# Changing a minibinder against a MOSC domain-containing protein

The target is a MOSC domain-containing protein from Actinomycetota.

Target sequence: MGFGRRCFFGHPWRVFEENAVSGFVEGIYVASRAGARAERVGEARALVGRGLEGDRYAEGAGHWSRFGRSCEVTLVEAEDLEAMEREAGVRVMGGEHRRNVVLRGLGLDGVRRKKFRIGEAVFEYQKPCSICRYVERLTEPGMTEALKGRGGICARVVEEGEIREGDPVSVM

Starting binder: MKTPEEYFQEMMAAIKEVAKKIQNAGSAEEAIRIIEDAIAKAGGNELLRKQLEHLKRKVIEKRGQKRFTIPIDGYRLEYPAPPQ

Modelled complex:
């Protein structure tokens, strides 16, 4: 039940309920270059064709940037990260996973082949994130094994805008 | 002690109430007062406070425009409403 197109008292605001909300952003991480530590930020601007402003792939400084298509934005489930720490003993909750966006309350299988909105931006699922030994060199032994099946997804930006911690996610 | 999901559900409920009140506001200035009141009542819910501060900032930024639209947490707020 949404607010619809009702006007009350001839006055100026109208409120529309859009898509159902399925989860929210728990954290956003960017790294300015391939070897830099991922830093938690409160907000980031998503840029079509590039990813998150200031991140290594948006600036062409990512590990895979020289190999053509780069992953624009990476997303991972907070629940998967918690399971990794519990089951494999690796440290991941500080951004060691090196993904851009940590989501809670939304299974990422639910966005397969779909678009989804976060804040002002719209993303489109592309593929599961690749897991490689490069991440392990930057973190600790066992990280690549811990990420198997829990490494999150790659998405592209299809509508630019700001995303922030606490933003709900809506599947379109 | 609340879980992240409980804080999120509280936030969504509060945002729904703010949207409902704003729908009946007579001006951008009244909407700002509604948002400020909600911020004051947010308590320890950091998710809610951040979203309300963002919404307040957007209304303040856009209020000089003849028409504007603000997406917030699954809602779209339009000001002033299109003619019917």

Every structure and binding outcome here is predicted by computation rather than measured.

## Round 1: F8M

Phe8, in the binder's first helix, rests against the target's Val21, Phe24 and Pro168. Does the F8M variant hold the target more tightly?

Seemingly not; its predicted grip loosens, and the starting design remains the incumbent, our best so far. The variant cannot be placed reliably, so we can only suspect that a flexible chain substitutes poorly for a ring.

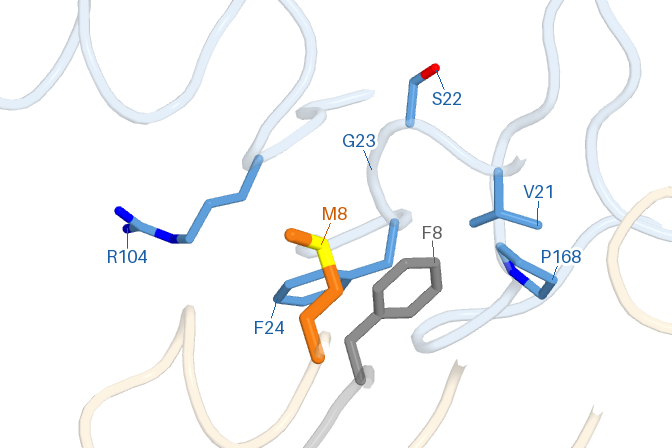
F8M, with the old side chain gray, the new one orange, and target residues including Val21, Phe24 and Pro168 blue. Here and below, any dashes link polar atoms that lie close in one sampled model; the description keeps to bonds found in a majority of the models.

## Round 2: F8H

Consider F8H, replacing that same phenylalanine beside target Val21, Phe24 and Pro168. Does it raise, lower or preserve binding?

It raises predicted binding, giving a new incumbent. His8 lies against target Phe24 and Gly166 and hydrogen-bonds to the Gly166 backbone. A ring with a polar nitrogen probably suits this spot, enough to outweigh lost contacts with target Phe3 and Glu165 elsewhere.

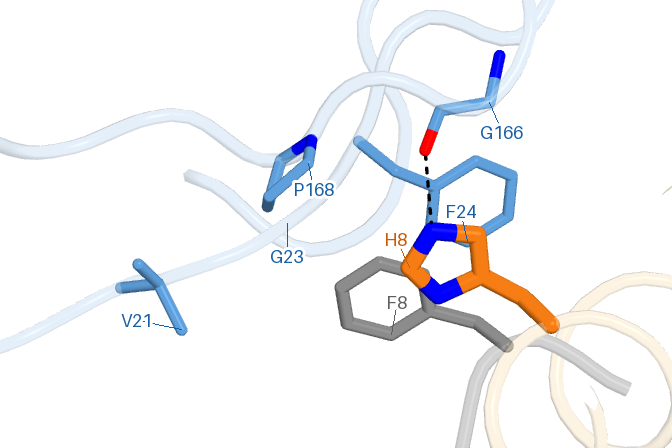
F8H among target Val21, Phe24, Gly166 and Pro168.

## Round 3: L77F

Leu77, on the binder's second strand, touches target Trp13. Would you expect L77F to make the binder stick better?

Predicted binding stays roughly where it was, so leucine remains. Phe77 reaches target Val15 as well as Trp13, and nearby binder residues gain contacts, but either hydrophobic side chain apparently suffices.

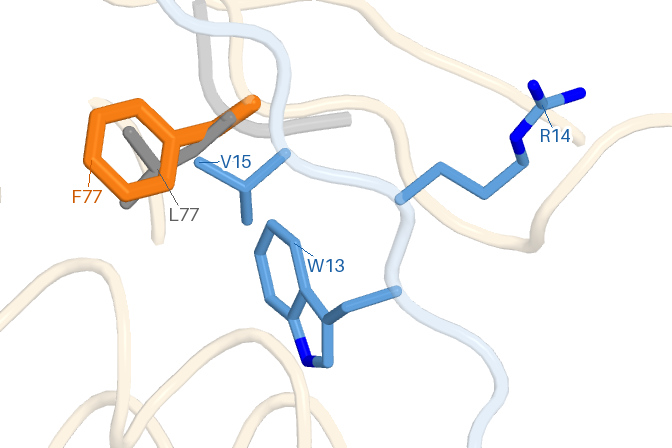
L77F beside target Trp13, Arg14 and Val15.

## Round 4: K50A and R76A

Lys50, in the binder's third helix, grazes target Arg164. Arg76, on its second strand, meets target Phe16 through packing and backbone hydrogen bonding. Do K50A and R76A together weaken or strengthen binding?

They greatly weaken it in the prediction and are dropped. No dependable bound arrangement emerges. Alanine may leave target Phe16 uncovered, but we cannot separate the two changes.

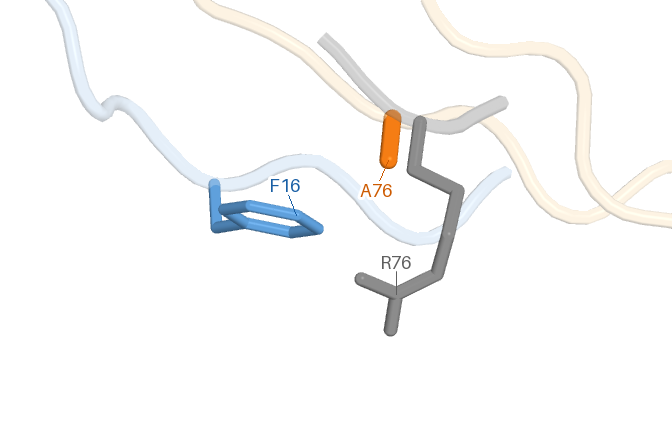
R76A beside target Phe16.

## Round 5: G74E and R76A

The binder's loop residue Gly74 bonds backbone to backbone with target Glu18, while its Arg76 lies against target Phe16. Does a variant with G74E and R76A hold on more tightly?

Seemingly not; its modelled grip loosens sharply, and the incumbent stands. Its placement is uncertain. Glutamate could strain a turn that favors glycine, or repel target Glu18. R76A has now appeared in two large losses, although never alone.

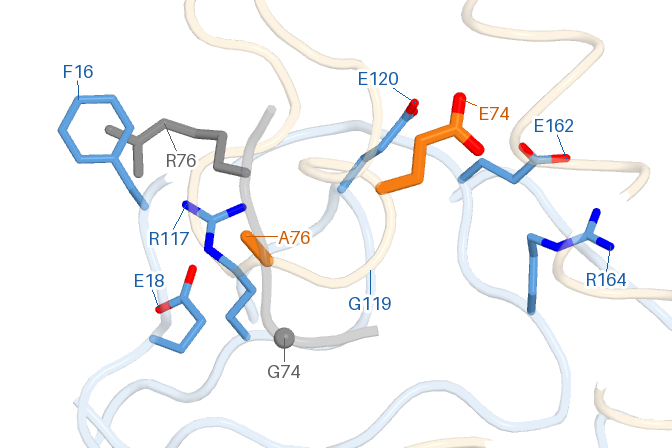
G74E and R76A laid onto the earlier pose, near target Phe16, Glu18, Arg117 and Glu120.

## Round 6: P4V and R76M

Consider P4V with R76M. Pro4, in the binder's first helix, only brushes target Phe24, Glu26 and Arg104, and binder Arg76 covers target Phe16. Is binding raised, lowered or preserved?

It is predicted to rise, and both changes enter the incumbent. Val4 settles against target Phe24. Met76 keeps the backbone pairing and touches target Phe16 and Glu18. Better nonpolar packing at either site could explain the gain.

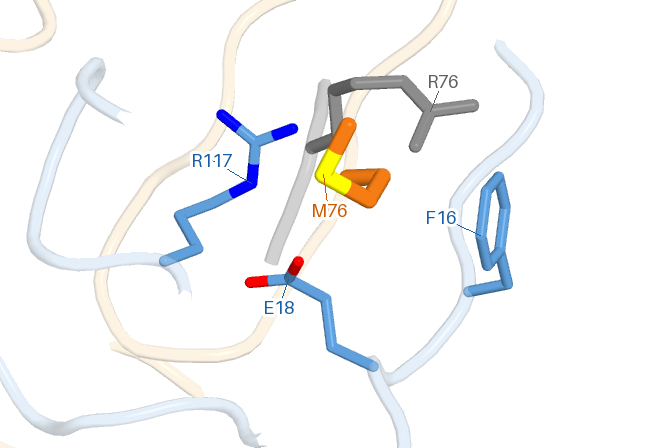
R76M beside target Phe16, Glu18 and Arg117.

## Round 7: M76R

Binder Met76 now lies across target Phe16 and Glu18. What do you think: does M76R, restoring arginine while keeping Val4, make the binder stick better?

No, computed binding worsens, and methionine stays. Arginine retains the backbone bond and forms a salt bridge with target Glu18, but loses the packing. This comparison isolates position 76 and suggests that covering target Phe16 is worth more than the charge pair.

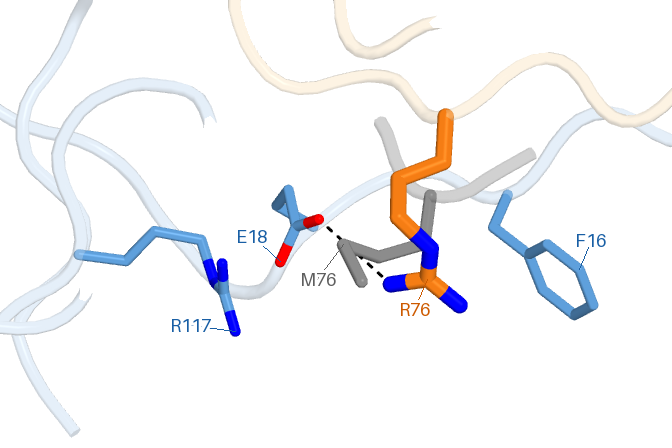
M76R beside target Phe16, Glu18 and Arg117.

## Round 8: L47K

Leu47, in the binder's third helix, leans on target Glu165. Does L47K weaken or strengthen binding?

It weakens predicted binding severely, so leucine is kept. No trustworthy pose shows why. A nearby glutamate does not guarantee a salt bridge, and lysine may sacrifice nonpolar packing while putting a charge where water cannot easily reach it.

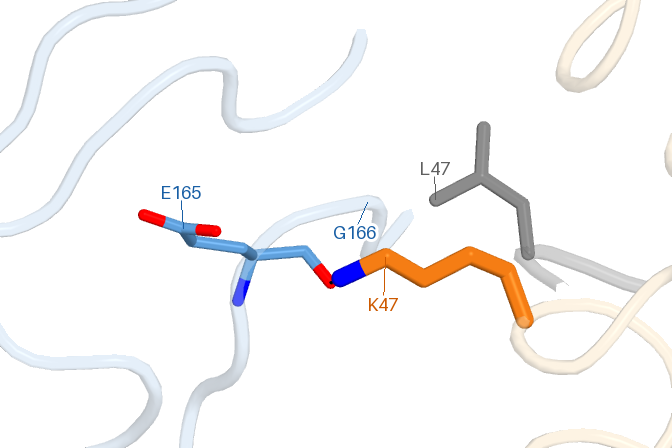
L47K beside target Glu165 and Gly166.

## Round 9: A28V

Ala28, in the binder's second helix, scarcely reaches target Trp13. Does the A28V variant grip more firmly?

Seemingly not; its predicted grip stays similar, and the incumbent is unchanged. Valine also just skims target Trp13, so this position probably sits too far out for a little extra bulk to matter.

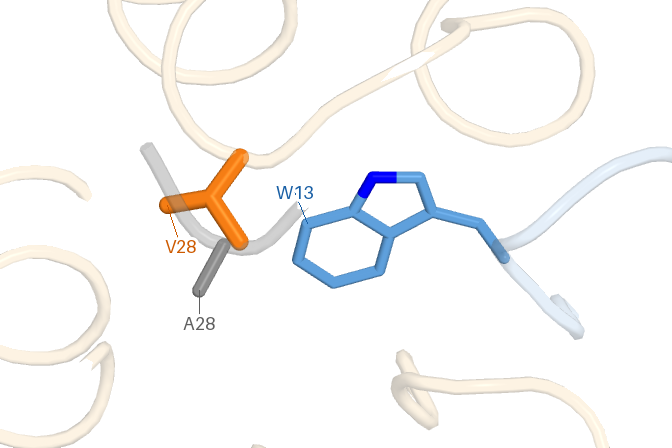
A28V near target Trp13.

## Round 10: G26L and A81Q

Take G26L and A81Q, both in binder loops. Gly26 brushes target Gly10 and Pro12, while Ala81 shares backbone hydrogen bonding with target Pro12 and touches target Arg14. Does the pair raise, lower or preserve binding?

It preserves modelled binding and is not carried forward. Leu26 only grazes target Pro12, and Gln81 finds no lasting contact, suggesting that these edge interactions contribute little.

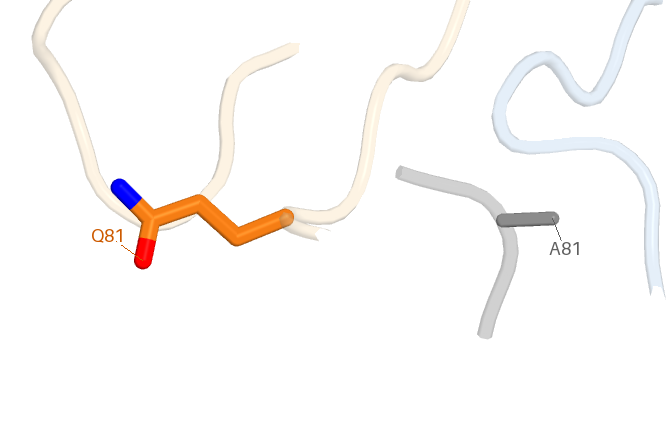
A81Q, with the old binder laid onto the new pose and no target residue close enough to draw.

## Round 11: L77K and E78Q

Binder Leu77 sits against target Trp13 and Val15. Its strand neighbor Glu78 touches target Arg14 and Phe16, holding Arg14 by backbone bonding and a salt bridge. In your view, do L77K and E78Q make the binder stick better?

No, predicted binding is far worse, and both are discarded. The complex has no convincing arrangement. Since leucine and phenylalanine both serve at 77, a charge in that hydrophobic patch is a plausible cause, though losing glutamate's charge may also matter.

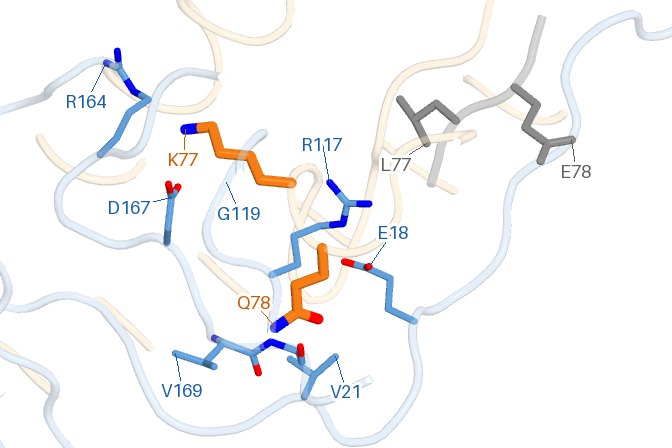
L77K and E78Q laid onto the earlier pose, with target residues including Glu18, Val21, Arg117 and Asp167.

## Round 12: K58A

Lys58, in the binder's third helix, forms a salt bridge with target Glu120. Does K58A weaken or strengthen binding?

It weakens computed binding, so lysine stays. Ala58 makes no consistent contact, and binder Lys50 loses its backbone hydrogen bond to target Arg164. The charge pair probably helps to seat this helix.

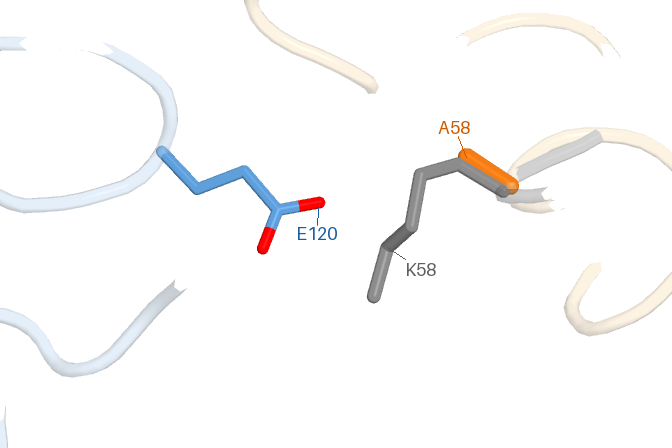
K58A near target Glu120.

## Round 13: H8T and H54N

Binder His8 touches target Phe24 and bonds to the target's Gly166 backbone. His54, in the binder's third helix, rests on target Glu162 and Arg164, hydrogen-bonding to the former. Does a variant with H8T and H54N hold on more tightly?

Seemingly not; its predicted grip is much looser, and the incumbent stays. The binder shifts: Thr8 merely grazes target Arg104, while Asn54 bonds to target Asp167 and the Glu165 backbone. Smaller polar groups may be unable to replace the rings' packing, though neither change can be blamed alone.

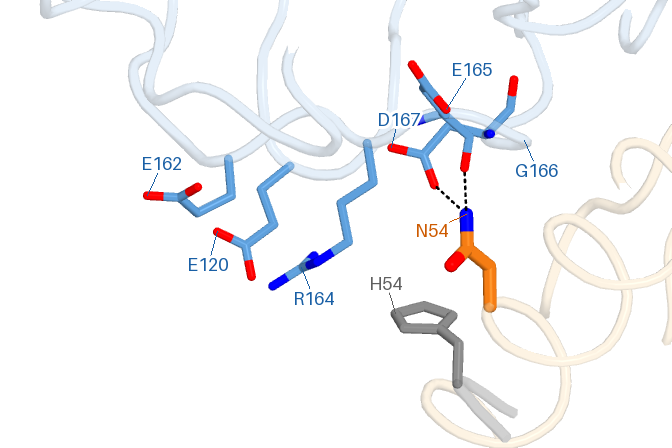
H54N among target Glu162, Arg164, Glu165 and Asp167.

## Round 14: Q23G and P80L

Consider Q23G with P80L. Gln23, in the binder's first helix, contacts target Val15, and Pro80, in its tail, lightly touches target Pro12. Does binding rise, fall or hold?

It holds in the prediction, and neither change is adopted. Gly23 hardly reaches target Trp13 and Val15, while Leu80 gains backbone bonding with target Pro12. Both effects may be minor, or they may cancel.

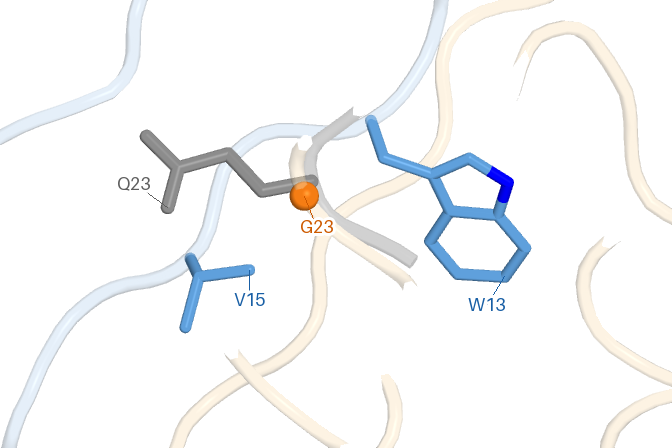
Q23G near target Trp13 and Val15.

## Round 15: H54T

Binder His54 lies against target Glu162 and Arg164, with a hydrogen bond to the glutamate. Does H54T alone weaken or strengthen binding?

It weakens predicted binding drastically, and histidine is retained. The variant has no reliable docking position. Threonine, like asparagine, can hydrogen-bond, so histidine's reach and flat face are probably what matter.

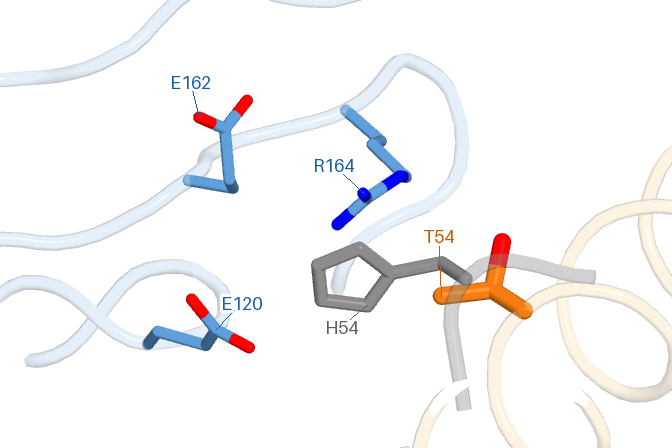
H54T beside target Glu120, Glu162 and Arg164.

## Round 16: P71F and D73P

Pro71, on the binder's first strand, contacts target Arg117, Gly119 and Glu120. Asp73, in the following loop, touches target Pro168 and sits near the target's likewise negative Asp167. Would you say P71F and D73P make the binder stick better?

Yes, predicted binding improves, and both join the incumbent. Each new residue keeps its predecessor's packing partners, and the like-charge pairing disappears. Phenylalanine may offer more surface, while proline may relieve repulsion and stiffen the loop; their separate shares are unknown.

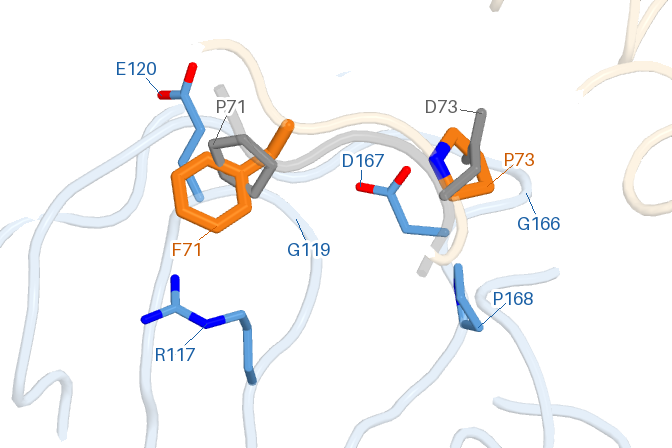
P71F and D73P among target Arg117, Gly119, Glu120, Asp167 and Pro168.

## What the target asks of a binder

The best design overall carries P4V, F8H, P71F, D73P and R76M. It is predicted to bind far better than the start, with a confidently modelled interface.

Final binder: MKTVEEYHQEMMAAIKEVAKKIQNAGSAEEAIRIIEDAIAKAGGNELLRKQLEHLKRKVIEKRGQKRFTIFIPGYMLEYPAPPQ

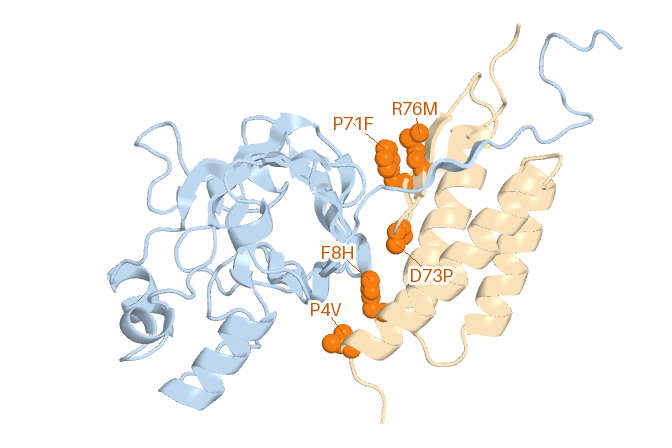
The final complex, with the target pale blue, the binder pale orange and side chains that differ from the start as orange spheres.

The predictions favor a binder whose residues 74, 76 and 78 pair backbone to backbone with target Glu18, Phe16 and Arg14. Along that stretch they prefer methionine to arginine at 76, covering target Phe16, and accept leucine or phenylalanine at 77, against target Trp13 and Val15.

In the binder's helices, they favor histidine at 8, beside target Phe24 and Gly166, and at 54, against target Arg164. Leucine suits 47. Lysine is preferred to alanine at 58, although its salt bridge is absent from the final model. Binder Val4, Phe71 and Pro73 supply nonpolar packing, but each is supported only as part of a pair.

Changes at binder positions 23, 26, 28, 80 and 81 bring no predicted gain. The predictions argue against replacing either histidine with a small polar residue or putting lysine at 47 and, from paired changes only, against alanine at 76 or a charge at 74 or 77.